Designing a minibinder against a viral CMP/dCMP-type deaminase domain

The binder covered a largely hydrophobic helix near the target's N-terminus, together with the loop leading into it and a more polar loop alongside. The target was a CMP/dCMP-type deaminase domain-containing protein from unclassified Caudoviricetes, and the 63-residue binder lay against it with two helices. All structures and binding effects described here were computed, and none was measured.

Target sequence: MTEADRPSWDQVWMQMAITIAARSKCERAQIGCVIVASDQTVISSSYNGPAPSFPASGPCSNWCERARTGETDDTYSNCPACHSEANAIARADWSRTVGATAFVSGSVCINCAKLLAAAQIVRVVHIVNDGDSHRNPETVEQFLMSCGIEVNRIDSTTVQE

Starting binder: HRELFDALEALVRETNAAVRRYRRRAPDPDADGDDVAAAEARVPRLQLRLYRLPKDILRAVRQ

Backbone model:
Amino acid sequence: MTEADRPSWDQVWMQMAITIAARSKCERAQIGCVIVASDQTVISSSYNGPAPSFPASGPCSNWCERARTGETDDTYSNCPACHSEANAIARADWSRTVGATAFVSGSVCINCAKLLAAAQIVRVVHIVNDGDSHRNPETVEQFLMSCGIEVNRIDSTTVQE
Amino acid sequence: HRELFDALEALVRETNAAVRRYRRRAPDPDADGDDVAAAEARVPRLQLRLYRLPKDILRAVRQ
Repeated sequence: MTEADRPSWDQVWMQMAITIAARSKCERAQIGCVIVASDQTVISSSYNGPAPSFPASGPCSNWCERARTGETDDTYSNCPACHSEANAIARADWSRTVGATAFVSGSVCINCAKLLAAAQIVRVVHIVNDGDSHRNPETVEQFLMSCGIEVNRIDSTTVQE
Repeated sequence: HRELFDALEALVRETNAAVRRYRRRAPDPDADGDDVAAAEARVPRLQLRLYRLPKDILRAVRQ
């Protein structure tokens, strides 16, 4: 094995986020998040889903009005699932997120961007697809940069098989 | 597929431990130099396993 054959750490962590997203029971979107310290140790990982105490059994149409009705709004008020970023932050040792990088296998929404900034994340790497315009990715990226947070997009084709 | 994700978590713990031993060698006077060198040598292999195992898991889940 040569140095040229070894993937970058960014590729490693995004591939992990994509794979963890497969654990999500949400029929509308499966998103994963991995939070990594500057030394490449994993602080936390999670996927989008309801809180452990929320009564969620069977397909998501049983417990998620957003999945059942198909109705969407920008506030997600009819969705009981927490975003992967929020779940990952909530499960992290709170002292360890300072200076960390968050890898998200989908476009970060403004509310989660605020949480990442509050946790003093310094870098966000996310995947933005053509269908993500409703999340206003450029505006979210501008918010993160205004907080001094580095933002990168990674092409989903470079980390999946 | 719970066992596959458990294996991934175990690999993450192993990699975290190896990286911590490597990063702390200078400020830890009790660390054995051979232990630190062994941890440093394992990190490139663990990086590759951290990349490959998730791909294998994703293929298995999508079958």

Each round made one or two swaps in the template, meaning the best design so far. Swaps always refer to the binder, and target residues are identified as such.

Round 1. L50V and I57H changed the second helix, where L50 had rested against target W9, V12 and W13, and I57 against target T19. Carrying both, the modelled complex appeared far less stable, and the template was kept. No reliable pose emerged. A shorter side chain at 50 and a more polar one at 57 may have covered the target helix poorly, though their effects could not be separated.

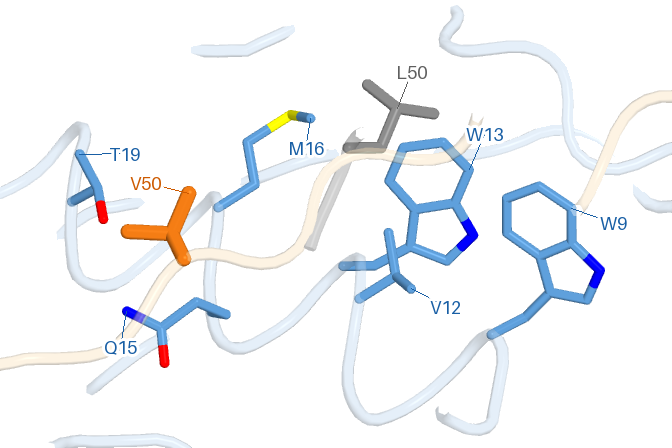
L50V laid onto the template's pose near target W9, V12 and W13, with the old side chain gray, the new one orange and target residues blue. Dashes in these pictures mark polar contacts in a single prediction; only those that persist from model to model count as bonds in the text.

Round 2. N16S was paired with Q47Y. N16 had touched target T41 and hydrogen-bonded to the backbone of target V42, while Q47 had touched target R6 and W9 and hydrogen-bonded to R6 and the target's P7 backbone. The new sequence was predicted to bind far more loosely and was dropped. It could not be placed with confidence, perhaps because one or both swaps disrupted these hydrogen bonds.

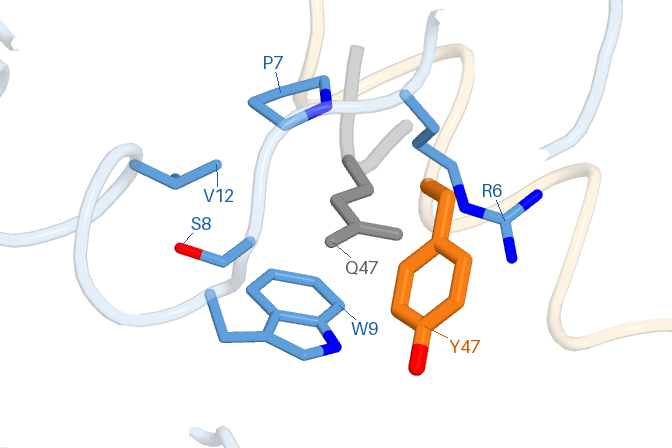
Q47Y laid onto the template's pose near target R6, P7 and W9.

Round 3. F5Y and L58M came together. F5 had lain against target T19 and R23, and L58 had only grazed target Q15, I18, T19 and A22. The predicted grip neither tightened nor loosened appreciably, so the template stood. Y5 kept its neighbours and hydrogen-bonded to the target's T19 backbone, and M58 settled against target T19 and A22. Binder P54 lost contact with target M16, possibly offsetting these gains.

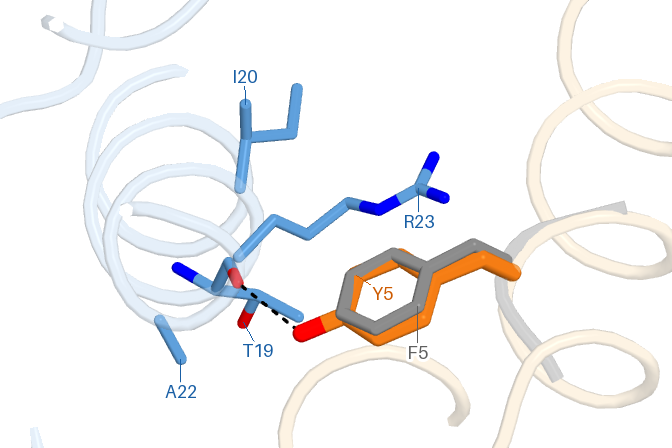
F5Y beside target T19 and R23.

Round 4. H1Q replaced a terminal residue with no lasting target contact. With this swap, the target was expected to be held about equally tightly, and it was not adopted. Q1 also stayed clear of the target, which probably explained the result.

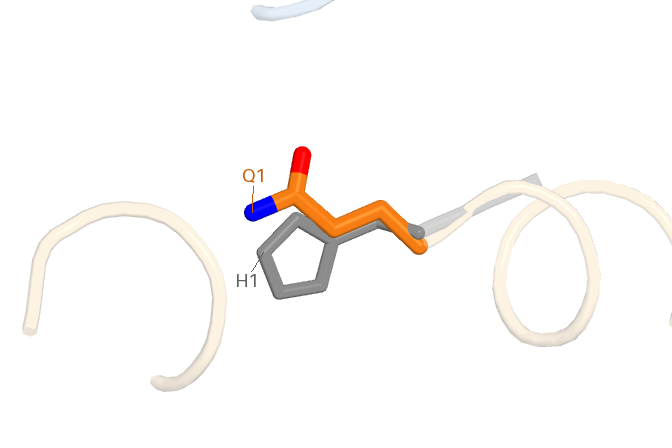
H1Q, with no target residue close enough to draw.

Round 5. N16Y put an aromatic ring where the first helix had met target T41 and the backbone of target V42. The computed interface was much poorer, and the template was retained. No dependable pose was found. Tyrosine probably could not reproduce the hydrogen bond made by asparagine's short amide.

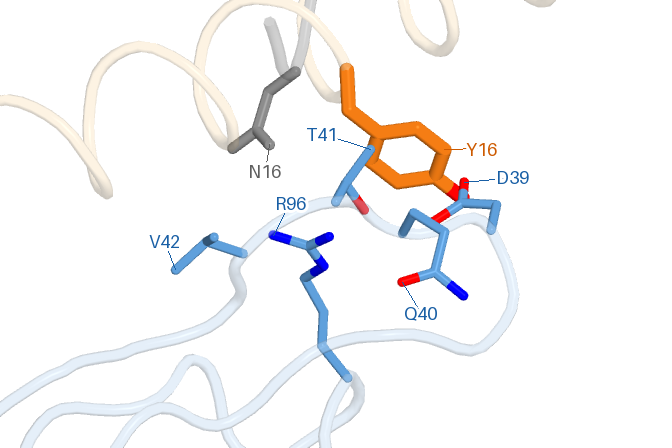
N16Y laid onto the template's pose near target T41 and V42.

Round 6. F5Y was made alone, adding a hydroxyl to the ring that had touched target T19 and R23. With it in place, the binder was predicted to bind far worse and was discarded. The pose shifted: Y5 moved to target P52 and R91, binder L8 and V12 left target M16, and L50 left target W13. The hydroxyl may have disfavoured the original placement. L58M might have compensated in round 3, but the contacts did not establish this.

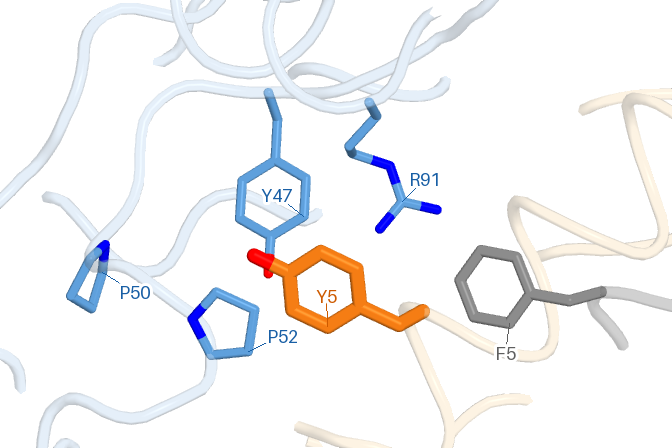
F5Y near target P52 and R91, with the old binder laid onto the new pose.

Round 7. L50K placed a positive charge where leucine had nestled among target W9, V12 and W13. Carrying it, the modelled complex appeared far less stable, and leucine stayed. No convincing pose remained, plausibly because burying a charge among hydrophobic side chains is costly.

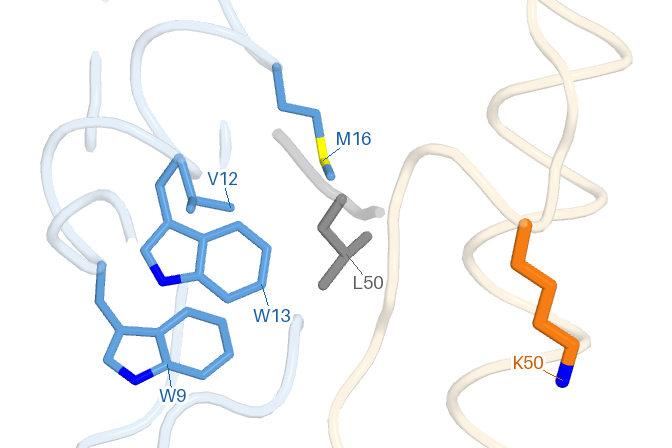
L50K laid onto the template's pose near target W9, V12 and W13.

Round 8. Y51L replaced a ring that had spanned target P7, Q11, V12 and Q15. This sequence was predicted to bind far more loosely and was set aside. Its placement was uncertain. Leucine, branched and lacking any polar group, may have suited this partly polar patch poorly.

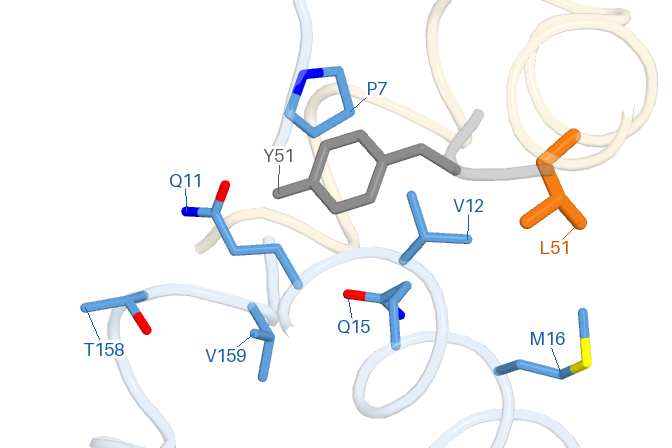
Y51L laid onto the template's pose near target P7, Q11, V12 and Q15.

Round 9. Y51R changed the same tyrosine, and V61L changed a residue that had just brushed target A22. The predicted grip loosened greatly, leaving the template unchanged. No trustworthy pose was obtained. Arginine's length and charge were plausible causes, given the many contacts of position 51, but V61L could not be excluded.

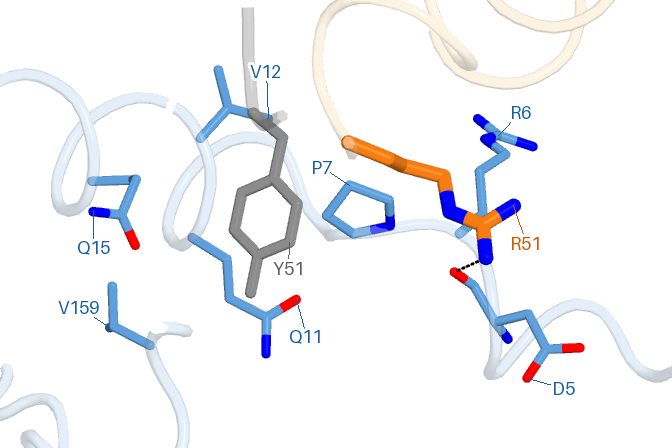
Y51R beside target P7, Q11, V12 and Q15.

Round 10. N16H substituted a polar ring for the amide beside target T41 and V42. Had it been adopted, the target would have been held far more weakly, according to the prediction. Again no pose was reliable. Histidine can form hydrogen bonds, so the site seemed to need asparagine's size and geometry as well as its polarity.

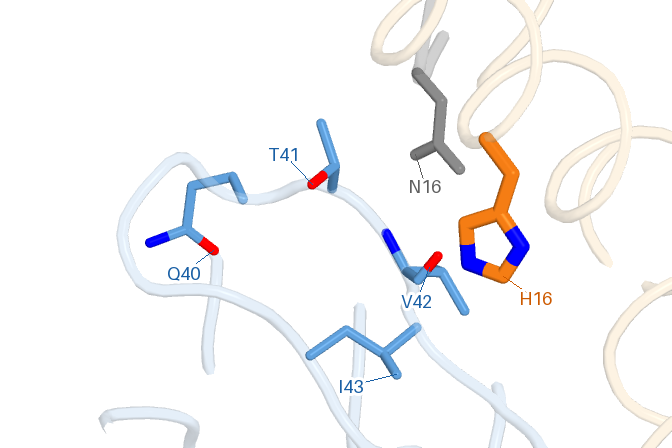
N16H laid onto the template's pose near target T41 and V42.

Round 11. T15H enlarged a first-helix residue that had scarcely reached target W9. Carrying it, the modelled complex appeared more stable, and this design became the template. H15 lay against target W9 and W13 and hydrogen-bonded to the backbone of target Q40. Binder V43 also gained contact with target W9, and L48 with target R6. The imidazole probably helped by offering a flat face to the tryptophans and a polar nitrogen to the loop.

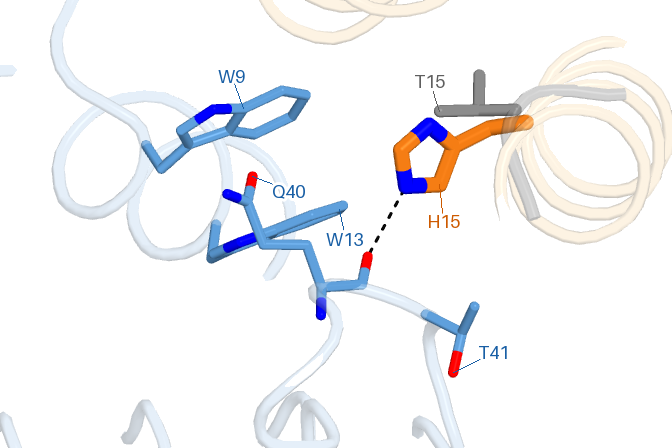
T15H beside target W9, W13 and Q40.

Round 12. P44D and P54S replaced two prolines in the second helix. P44 had skimmed target R6, while P54 had touched target Q15, M16 and T19, its backbone hydrogen-bonding to T19. The sequence was predicted to bind more tightly and became the template, with H15 retained. The D44 backbone hydrogen-bonded to target R6, and S54 kept the contact with target Q15 and the bond to target T19. L50 gained contact with target V12, while L48 lost target R6. Removing prolines may have let the helix sit better, but neither swap was tested alone.

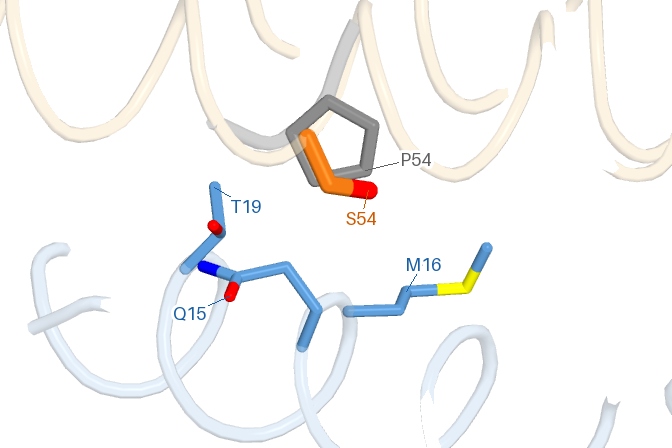
P54S beside target Q15, M16 and T19.

Round 13. Q47I accompanied L50K. Q47 had touched target R6 and W9 and bonded to the target's P7 backbone, and L50 had covered target V12 and W13. The predicted grip loosened sharply, and both swaps were dropped. I47 met target W9 and V12 without the hydrogen bond, and K50 took over leucine's hydrophobic neighbours. D44 also lost its bond to target R6. Missing hydrogen bonds, a poorly solvated charge, or both were likely responsible.

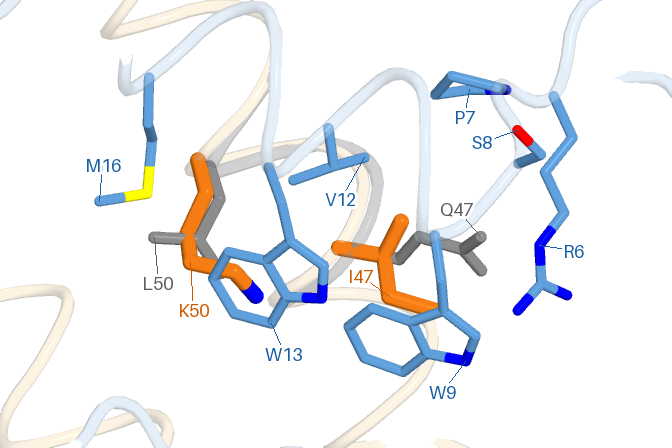
Q47I and L50K beside target R6, P7, W9, V12 and W13.

Round 14. N16F and Q47V replaced the amides bonded to the target backbone at V42 and P7, respectively. With both, the target was expected to be held far more weakly, so the template stood. F16 touched target T41 and V47 touched target W9 and V12, but both hydrogen bonds vanished. H15 also lost target W9 and its bond to target Q40. Hydrophobic contact apparently could not replace these polar anchors.

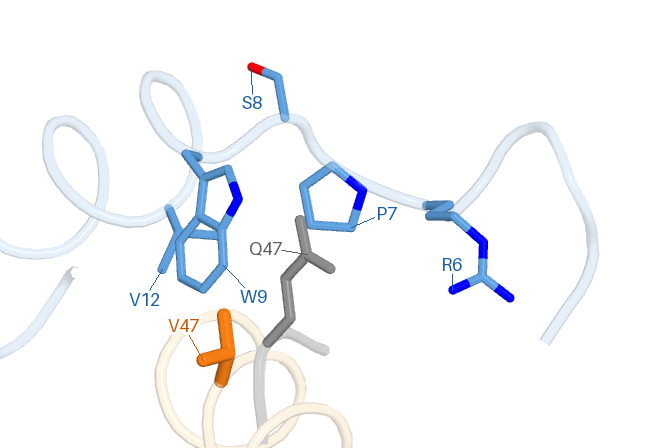
Q47V beside target P7, W9 and V12.

Round 15. R23L and R59Y replaced two binder arginines, the first resting on target D39 and the second lacking a steady partner. The computed interface was about as good as that of the template, which was kept. L23 still touched target D39, and Y59 found no partner. The contact at 23 thus seemed to depend little on charge.

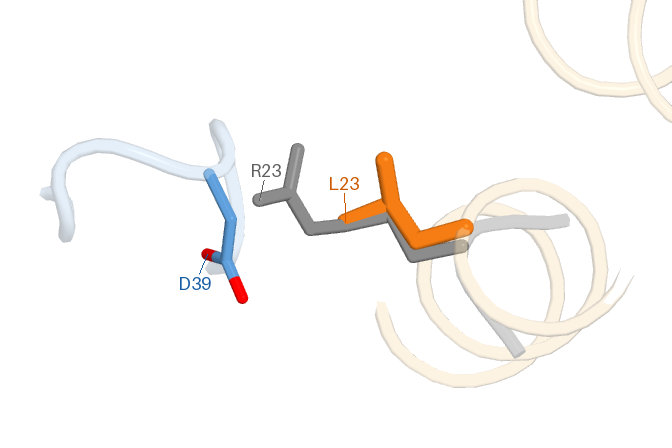
R23L beside target D39.

Round 16. R23I altered the same neighbour of target D39, while L48F enlarged a residue touching target M1 and P7. With both in place, predicted binding was about the same, and neither was retained. I23 kept its contact, F48 additionally reached target R6, and D44 traded its backbone bond to that arginine for a salt bridge. These edge positions appeared tolerant, with little to gain from extra bulk.

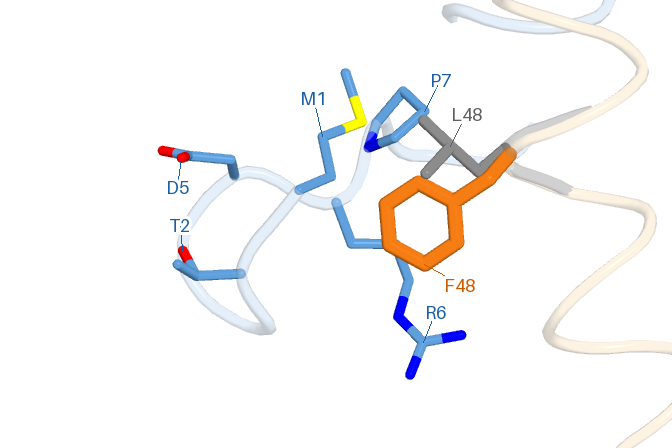
L48F beside target M1, R6 and P7.

Round 17. L58P replaced a second-helix leucine that had leaned on target T19. Carrying it, the modelled complex appeared less stable, and the swap was dropped. P58 still touched target T19, and binder V19 gained target D39, but L50 lost target V12. Proline lacks a backbone NH and may have distorted the helix.

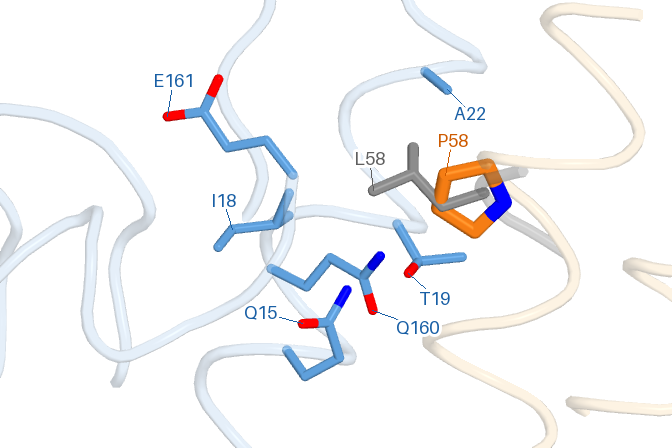
L58P beside target Q15, I18, T19 and A22.

Round 18. L8I changed a residue lying on target M16, and R59K changed one with no lasting contact. The sequence was predicted to bind with essentially unchanged tightness, so the template remained. I8 kept target M16, and K59 grazed target Q160. D44 formed a salt bridge with target R6, and binder R62 hydrogen-bonded to the backbone of target E161. These additions near the target's chain ends may have been too exposed or mobile to matter.

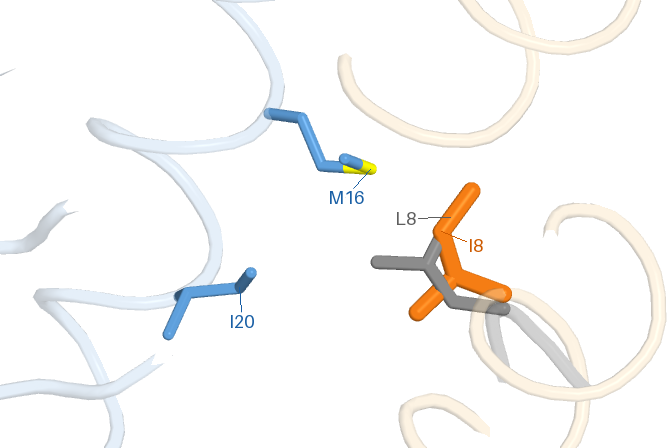
L8I beside target M16 and I20.

Round 19. V12I was combined with Y51Q. Binder V12 had touched target M16 and V42, and Y51 had spanned target P7, Q11, V12 and Q15. The predicted grip hardly changed, and the template was kept. I12 retained both partners, Q51 touched only target P7, and L50 shifted from target V12 to target M16. The ring at 51 was therefore dispensable in this setting. Neutral, polar glutamine may have suited the patch better than leucine or arginine, although V12I or the swaps already adopted could have compensated.

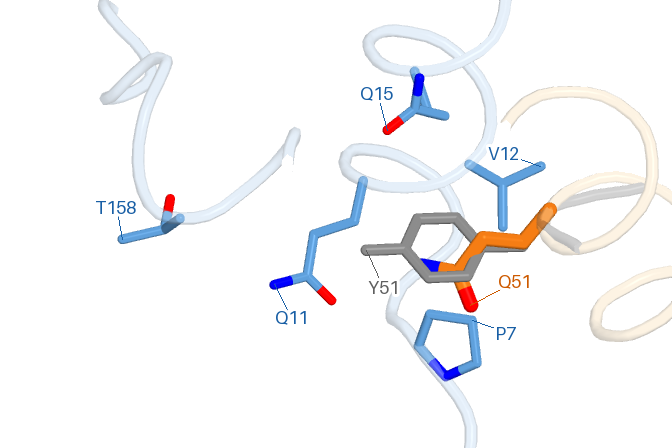
Y51Q beside target P7, Q11, V12 and Q15.

The best design was the template from round 12, carrying T15H, P44D and P54S. It was predicted to bind far better than the starting binder, and its interface was modelled with confidence.

Final binder: HRELFDALEALVREHNAAVRRYRRRAPDPDADGDDVAAAEARVDRLQLRLYRLSKDILRAVRQ

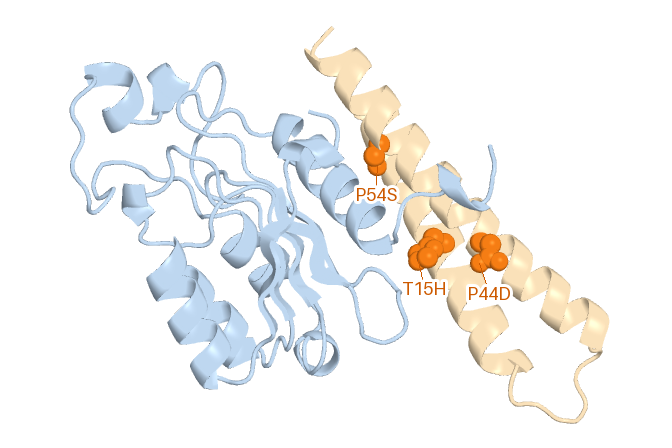
The final complex, with the target pale blue, the binder pale orange and side chains that differ from the start as orange spheres.

For this target, the predictions favoured hydrophobic cover of its helix, flanked by hydrogen bonds to the backbone of its loops. Binder L50 covered target V12 and W13, aliphatic residues at 8 and 12 covered target M16, and F5, I57 and L58 gathered around target T19. The amides N16 and Q47 anchored the binder to the target backbone at V42 and P7. Histidine at 15, the only swap to improve predicted binding when tested alone, linked the target's tryptophans to its Q40 backbone. Aspartate at 44 and serine at 54 were favoured as a pair over prolines. Position 51 suited tyrosine, or glutamine in the one combination tried.

The predictions argued against replacing N16 or placing lysine at 50, leucine at 51, proline at 58 or an unaccompanied tyrosine at 5. Replacements of Q47, valine at 50 and arginine at 51 also fared badly, though always alongside another swap. Changes at binder positions 1, 23, 48 and 59 were tolerated but brought no predicted gain.